User: The target is a bacterial HesB/YadR/YfhF-family protein.

Target sequence: MLTVTENAQSVVQGLTQGSPEESAGLRIAADDGQFAVTVVAAPQPDDVVVVAGNANVYVAGEVAPALEGQTLDAAETPDGVGFTLAQQA

Starting nanobody, numbered sequentially along the chain: EVQLVESGGGLVQAGGSLRLFCAASGFTVSSYTMAWLRQAPGKRREWVALINPGGETEYAKSVKDRFTISRDNAKNTVSLQMNSLKPEDTAIYFCAKWSNDGGMFMLSWGQGTQVTVSS

Here is the predicted structure of the unmutated complex.
């Protein structure tokens, strides 16, 4: 199961207005043999919903097995935000 | 050098319209997912709209059907048409670029342009 850090939860919640009434969230999928991360207005029917507190994080069903044991983290700067996927320690 | 320069902000009455522009340099806007974000006083920066390389768009629920993101590949610009503006749309609006660099997914933004909607 993908782990989402508190930092990533906070960033996603702010970007997507994370709440029970909003379905916008961060989606992880495959694009041309690589992981792709973006904001979406709603999950796709086959998406796996990741436990991420009040943040909405979705994983395309096709990539969910590849994310087992990985961590989604985020770091903010004045000029942007970076998301990373890394193996859990 | 990658740069994103926003313009077109200003003061507008509720119900009015405004068009924002983002001039990009150092990269080609059609090669990346481009976005508009906004930050109201005392709130976190939030996503508003995006357009992917294929031209597909997505909008935050609060602005859907009122805002339209588009891009001009010849001018290397992205724009945001904002209609039926509300006081709650008052914010600094940022142009942003999504990129993937070896497993780092970066969302980078410019200095922003102020939009103020008066009631």
């Amino acid at each position: 199961m993908l782990t989402v850090t508190e930092n990533a939860q906070s960033v996603v919640q702010g970007l997507t207005q994370g709440s029970p009434e909003e379905s916008a969230g961060l989606r992880i999928a495959a694009d041309d043999g690589q992981f792709a991360v973006t904001v979406v207005a709603a999950p796709q029917p086959d998406d796996v919903v990741v436990v991420a507190g009040n943040a909405n994080v979705y994983v395309a069903g096709e990539v969910a097995p590849a994310l087992e044991g990985q961590t989604l983290d985020a770091a903010e700067t004045p000029d942007g935000v970076g998301f990373t996927l890394a193996q859990q320690a | 050098e990658v740069q994103l320069v926003e313009s077109g902000g200003g003061l507008v009455q509720a119900g009015g319209s405004l068009r924002l522009f983002c001039a990009a340099s150092g990269f080609t806007v059609s090669s990346y997912t481009m976005a508009w974000l906004r930050q109201a006083p005392g709130k976190r920066r939030e996503w508003v709209a995006l357009i992917n390389p294929g031209g597909e768009t997505e909008y935050a629920k609060s602005v859907k059907d009122r805002f339209t993101i588009s891009r001009d590949n010849a001018k290397n610009t992205v724009s945001l048409q904002m209609n039926s503006l509300k006081p709650e749309d008052t914010a600094i609006y940022f142009c942003a670029k999504w990129s993937n660099d070896g497993g780092m997914f970066m969302l980078s933004w410019g200095q922003g342009t102020q939009v103020t909607v008066s009631s």

Model: Every structure and effect described here comes from computational prediction, not from measurement.

User: The first variant is T33R, in the binder's CDR1, where T33 only grazes target T38. What is the predicted verdict against the starting design, our reference: tighter, looser or the same?

Model: Much looser. The model no longer places the binder with confidence, so there are no new contacts to interpret. Threonine's slight contact does not explain so large a loss.

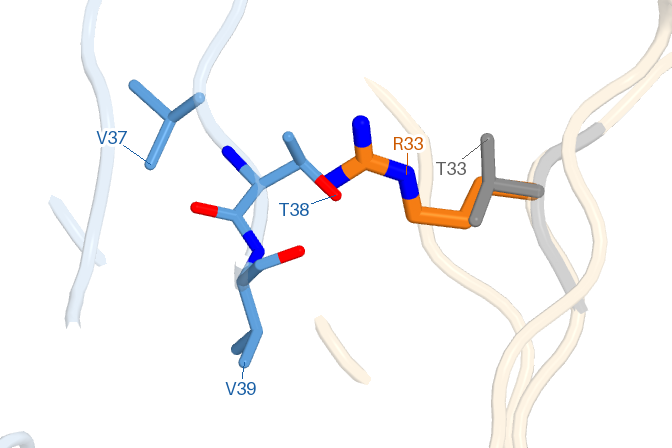
T33R overlaid on the reference pose near target V37, T38 and V39, with the old side chain gray, the new one orange and target residues blue. These views use one predicted model apiece and draw its polar contacts as dashes; only those that persist from model to model count as bonds in the text.

User: In CDR3, L107 rests against target L15 and V81 and forms a backbone hydrogen bond with V81. Evaluate the effect of L107Q on affinity.

Model: Predicted affinity falls sharply, and no reliable pose remains. Glutamine could still make the backbone bond, so the likely problem is a polar amide between hydrophobic side chains.

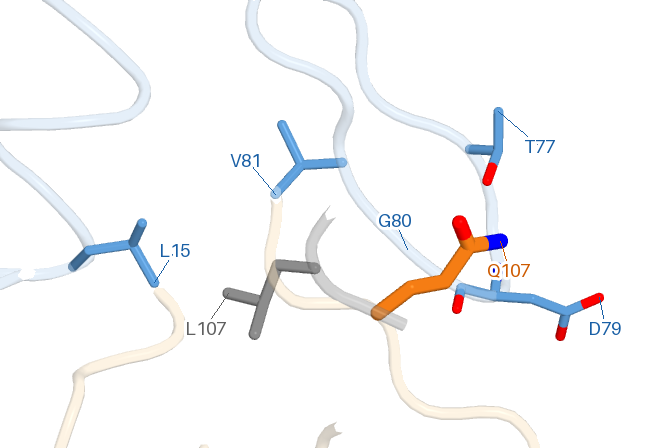
L107Q overlaid on the reference pose beside target L15, G80 and V81.

User: Binder F105 sits among target F35, V37, F83 and L85, pairing its backbone with F83. In the model, does F105I tighten or loosen the complex?

Model: It loosens the modelled complex greatly, leaving the binder's placement uncertain. Isoleucine is hydrophobic too, but probably cannot fill the space that the flat aromatic ring occupies.

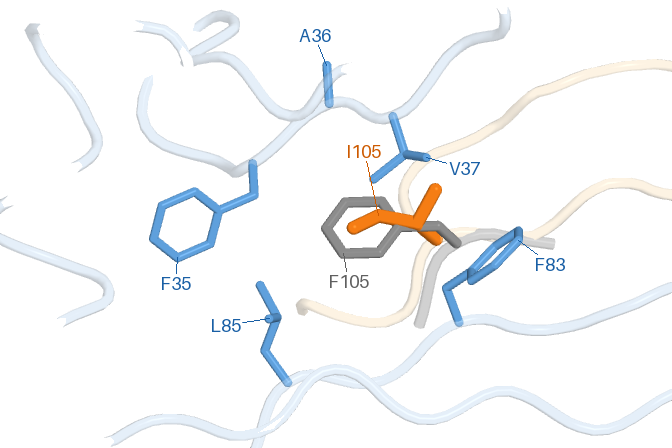
F105I among target F35, V37, F83 and L85.

User: W98M/G103F/F105I adds two CDR3 mutations to that one. W98 lies against target L26, V37 and F83, while G103 skims F83, T84 and L85. Is this predicted to improve on the reference?

Model: No, it is a large step backward, with no dependable pose. F105I could account for that by itself, so all we learn of the other two is that together they do not rescue it.

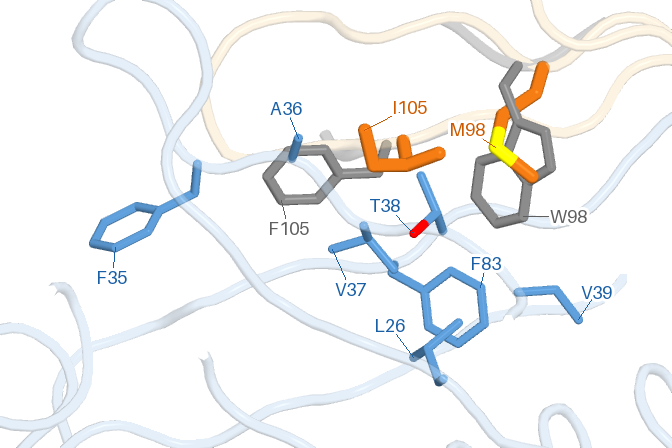
F105I and W98M with target L26, F35, V37 and F83.

User: Binder S108 lightly touches target D79 and G80. Characterise the effect of S108M on binding.

Model: Strongly unfavourable in the prediction, which settles on no clear arrangement. A change here may disturb the neighbouring binder residues L107 and W109, which both hydrogen-bond to the target's backbone.

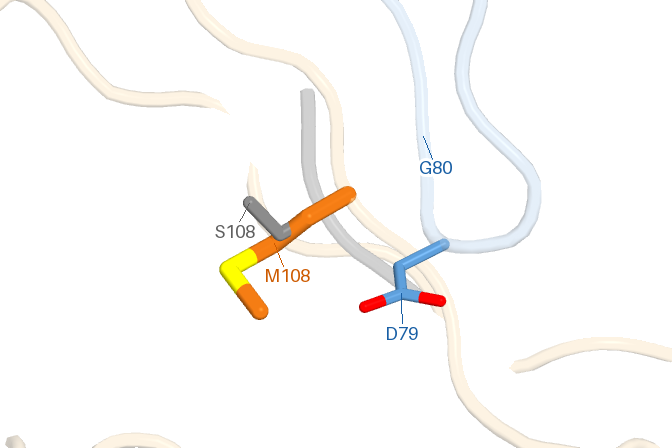
S108M beside target D79 and G80.

User: S108V puts a shorter, branched side chain by the same target residues. Is binding diminished?

Model: Yes, predicted binding is greatly diminished, and the pose is again unreliable. The starting design seems sensitive to losing this serine, although its sparse contacts do not show why.

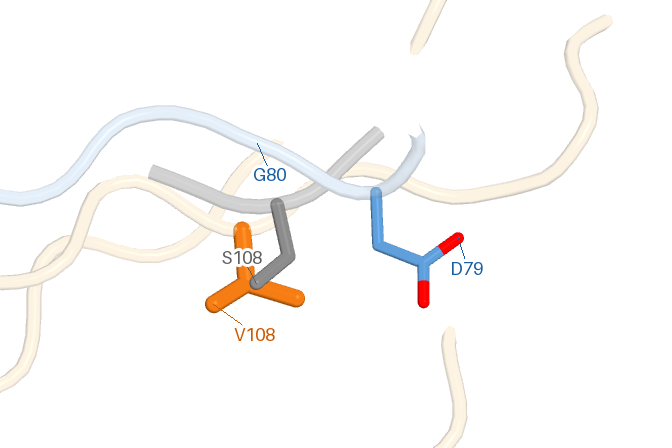
S108V beside target D79 and G80.

User: In CDR2, L50 leans on target V39. Give a verdict on L50W: tighter, looser or the same?

Model: About the same, as modelled, so the reference keeps L50. Tryptophan hydrogen-bonds to the backbone of target V39, which may simply offset the packing that leucine provides.

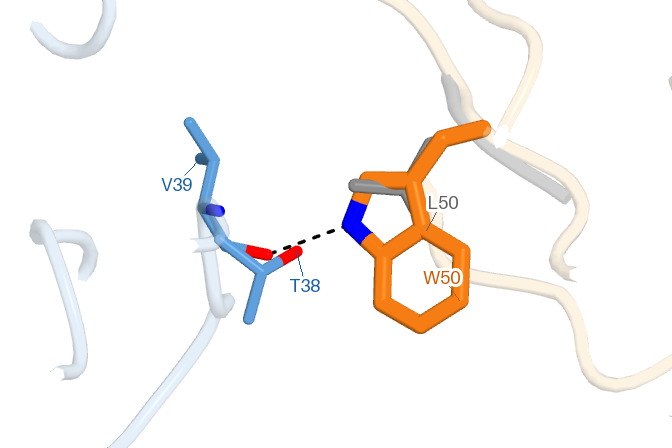
L50W next to target T38 and V39.

User: T33L returns to the binder threonine that grazes target T38. Evaluate its effect on affinity.

Model: Computed affinity drops steeply, with no trustworthy pose. Both a charged and a hydrophobic replacement fare badly as single mutations, which suggests that the starting design accommodates extra bulk here poorly.

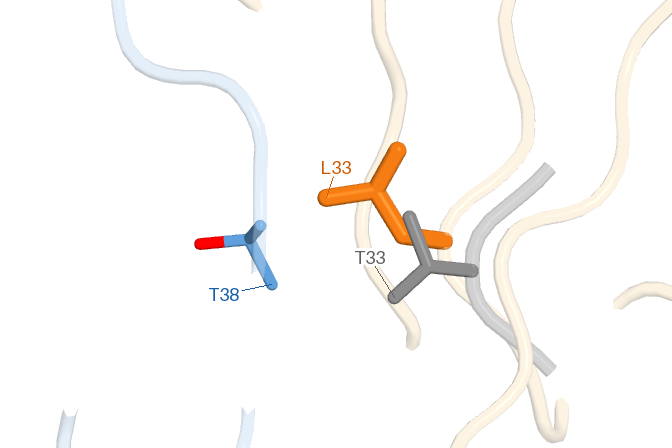
T33L next to target T38.

User: Binder M106 lies across target V81 and G82. Does M106I tighten or loosen the modelled complex?

Model: Neither; predicted binding is about unchanged. Isoleucine only brushes those residues. Binder N100 also loses its hydrogen bond to the backbone of target F35, and binder W109 its packing against target V81, so these contacts appear dispensable here.

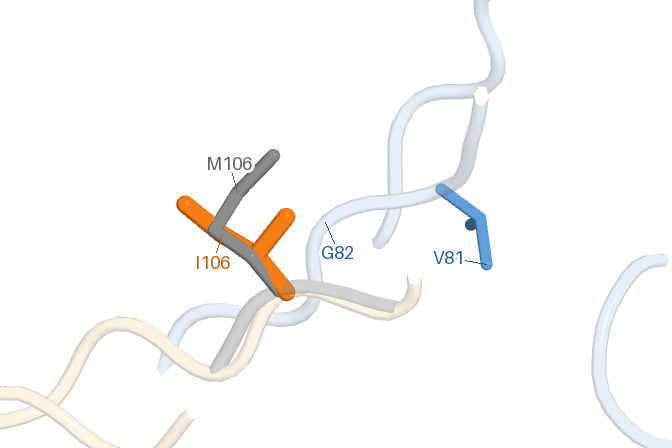
M106I alongside target V81 and G82.

User: L107T replaces the leucine that contacts target L15 and V81. Is it predicted to be an improvement on the reference?

Model: No, a major step backward, and the binder has no well-defined position. Threonine and glutamine differ in shape but are both more polar than leucine, suggesting that this patch needs a substantial hydrophobic side chain.

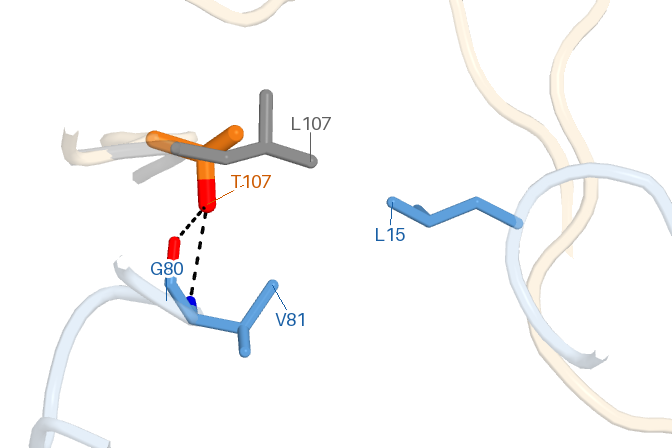
L107T with target L15, G80 and V81.

User: Next is E58D/F105L/S108T. Binder E58 just reaches target A41, F105 fills the patch around target F35 and F83, and S108 skims target D79 and G80. Characterise the effect.

Model: Very unfavourable: predicted binding suffers and no convincing pose emerges. Loss of the F105 ring is a plausible cause, but position 108 is also sensitive in this design, and the mutations cannot be separated.

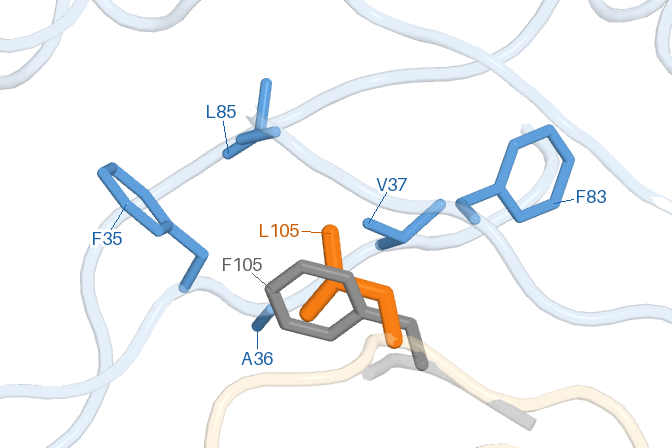
F105L among target F35, V37, F83 and L85.

User: Binder G103 makes only glancing contact with target F83, T84 and L85. Is binding diminished in the G103N variant?

Model: No, it is predicted to be enhanced, and this variant becomes the reference. N103 packs against target L85 and forms a backbone-to-backbone hydrogen bond with it, while binder N100 loses its bond to target F35. Replacing flexible glycine probably helps CDR3 extend its pairing along the target strand, from V81 and F83 onward to L85.

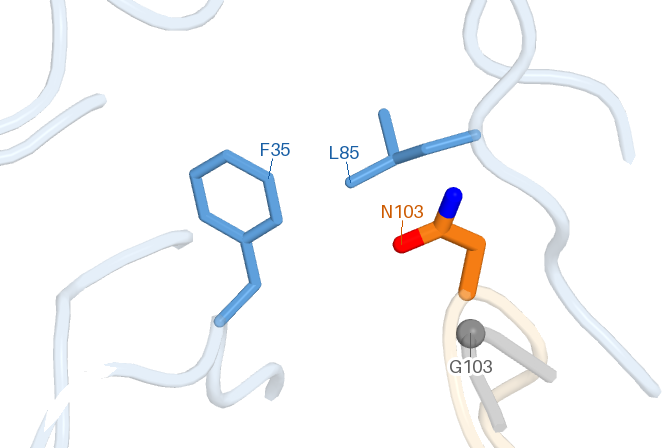
G103N with target F35 and L85.

User: S31R/T33R/P53R puts arginines in CDR1 and CDR2. S31 and P53 have no consistent target contact, and T33 grazes target T38. Tighter, looser or the same?

Model: Tighter in the prediction, so all three join G103N in the reference. R33 and R53 form salt bridges with target D31, R31 finds no stable partner, and binder L50 eases off target V39. Charge pairing plausibly drives the gain, though no single mutation can be credited. T33R alone does badly in the starting design, so its effect appears to depend on its surroundings.

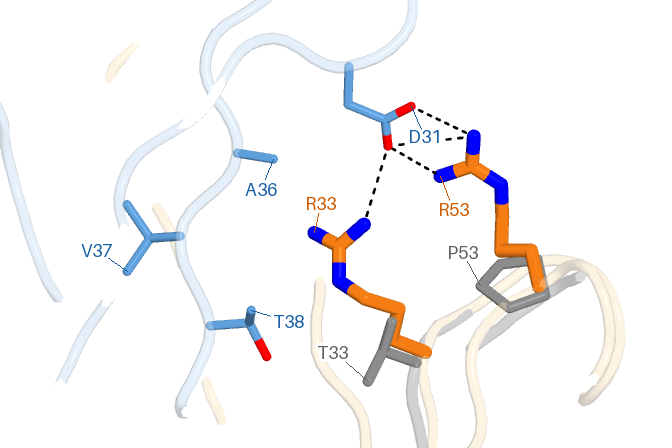
T33R and P53R near target D31, A36, V37 and T38.

User: In this reference, S108 still only brushes target D79 and G80. Evaluate the effect of S108Y on affinity.

Model: Predicted affinity decreases, and serine stays. The binder keeps a defined pose, but tyrosine makes the same faint contacts, apparently adding bulk with nothing to pack against.

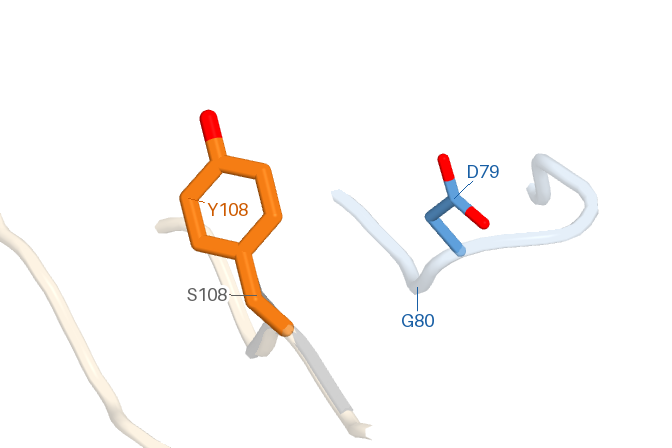
S108Y beside target D79 and G80.

User: Binder M104 now lightly touches target F83 and T84. In the model, does M104H tighten or loosen the complex?

Model: Neither; the modelled complex is about as tight, and M104 stays. Histidine packs against target T84, but that closer contact seems to add little.

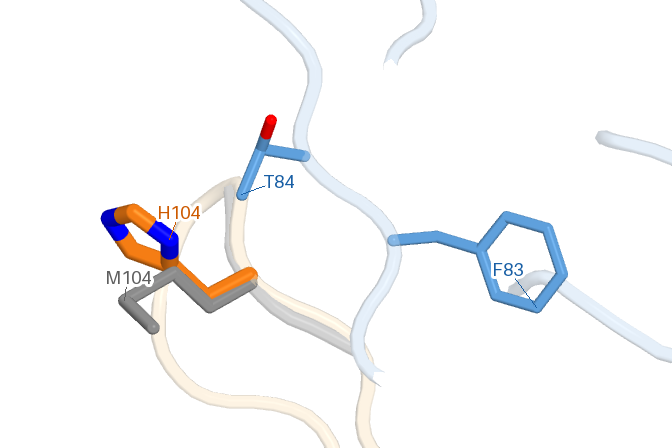
M104H alongside target F83 and T84.

User: Binder L50 now only skims target T38 and V39. Is L50D predicted to improve on the reference?

Model: Yes, an improvement, and it is carried forward. D50 hardly touches target V39, and binder R33 loses its salt bridge to target D31, so the contacts do not explain the gain. One possibility is that aspartate balances the added arginines within the binder.

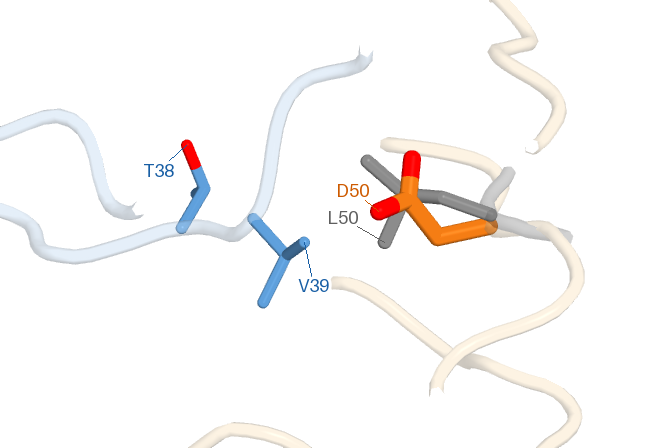
L50D next to target T38 and V39.

User: Binder M106 still lies across target V81 and G82. Characterise the effect of M106W.

Model: Neutral: predicted binding is essentially unaltered, and the reference stands. Tryptophan rests on target G82 but no longer packs against V81. Together with M106I, this suggests that side-chain shape matters little here.

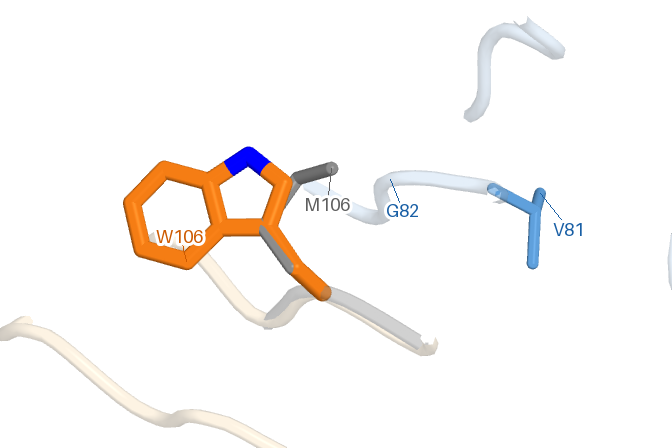
M106W alongside target V81 and G82.

User: S108L replaces the binder serine at the edge of target D79 and G80. Is binding diminished?

Model: No, predicted binding is about equal, so the reference keeps serine. Leucine touches the same residues just as lightly, while binder E58 and M106 lose their packing on target A41 and V81, respectively. The improved reference may tolerate changes here better than the starting design, though the substitutions compared are different.

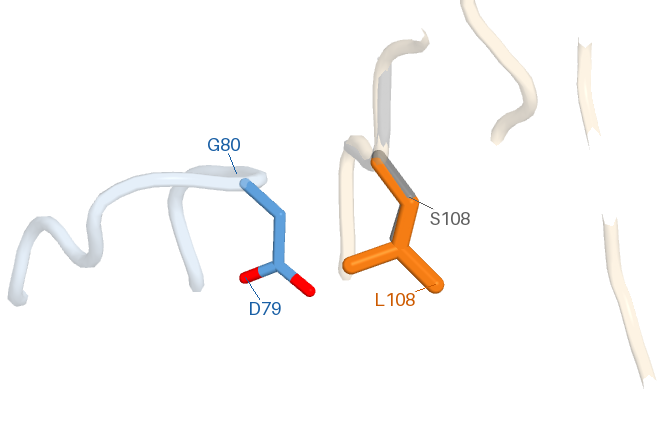
S108L beside target D79 and G80.

User: Consider R33N/F105Y/M106I. R33 rests on target T38, F105 on target F35, A36, V37, F83 and L85, and M106 on target V81 and G82. What is the verdict?

Model: Looser, as predicted by the model. N33 and I106 make only faint contacts, and binder W109 stops packing against target V81. Y105 keeps the backbone bond to target F83 and the ring's packing, except with A36. M106I is neutral in the starting design, which points tentatively to R33N or F105Y, but neither is isolated.

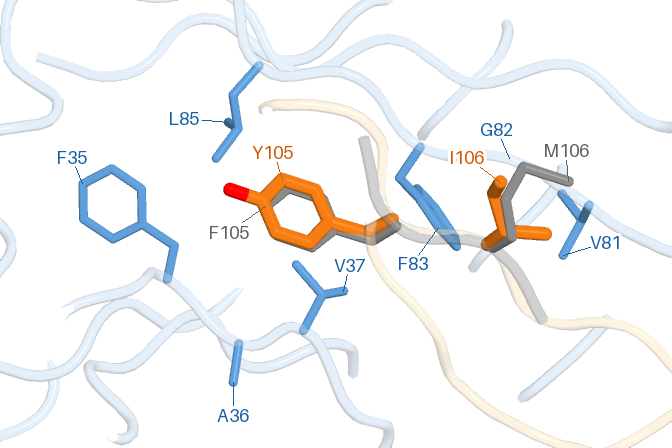
F105Y and M106I with target F35, V37, V81, G82, F83 and L85.

User: Which design is best overall?

Model: The one carrying S31R/T33R/L50D/P53R/G103N. It is predicted to bind far better than the start, and its interface is modelled with confidence.

Final sequence: EVQLVESGGGLVQAGGSLRLFCAASGFTVSRYRMAWLRQAPGKRREWVADINRGGETEYAKSVKDRFTISRDNAKNTVSLQMNSLKPEDTAIYFCAKWSNDGNMFMLSWGQGTQVTVSS

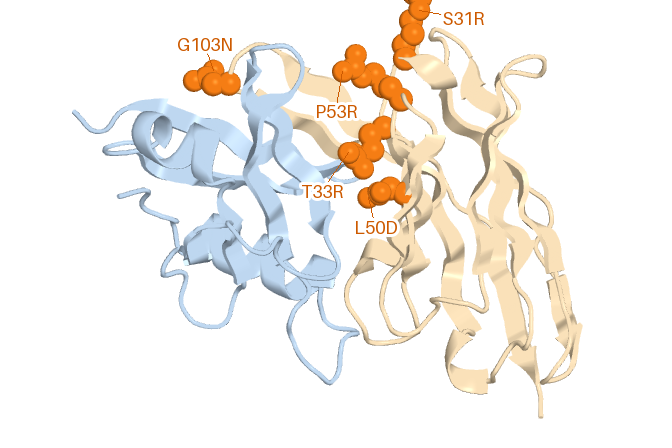
The whole final complex, with the target pale blue, the binder pale orange and side chains that differ from the start as orange spheres.

User: What does this target want from a binder?

Model: The predictions favour a CDR3 that runs along the target's backbone, with binder N103, F105, L107 and W109 hydrogen-bonding to target L85, F83, V81 and D79, respectively. Along that stretch they prefer asparagine to glycine at 103, phenylalanine at 105 for the hydrophobic patch around target F35 and F83, and hydrophobic leucine at 107. Binder W98 and the framework residues R44, E46, W47 and W109 also line the interface, though none is tested alone.

In CDR1 and CDR2, the predictions favour the arginines at 31, 33 and 53 as a set, followed by aspartate at 50. In the final model, R53 pairs with target D31 and R33 rests on target T38. Positions 104 and 106 accept the single replacements tried, without gain.

The changes to avoid are polar side chains at 107, aliphatic ones at 105, and a bulky residue at 33 introduced alone. At 108 the predictions favour keeping the small serine, since no larger replacement tried improves on it.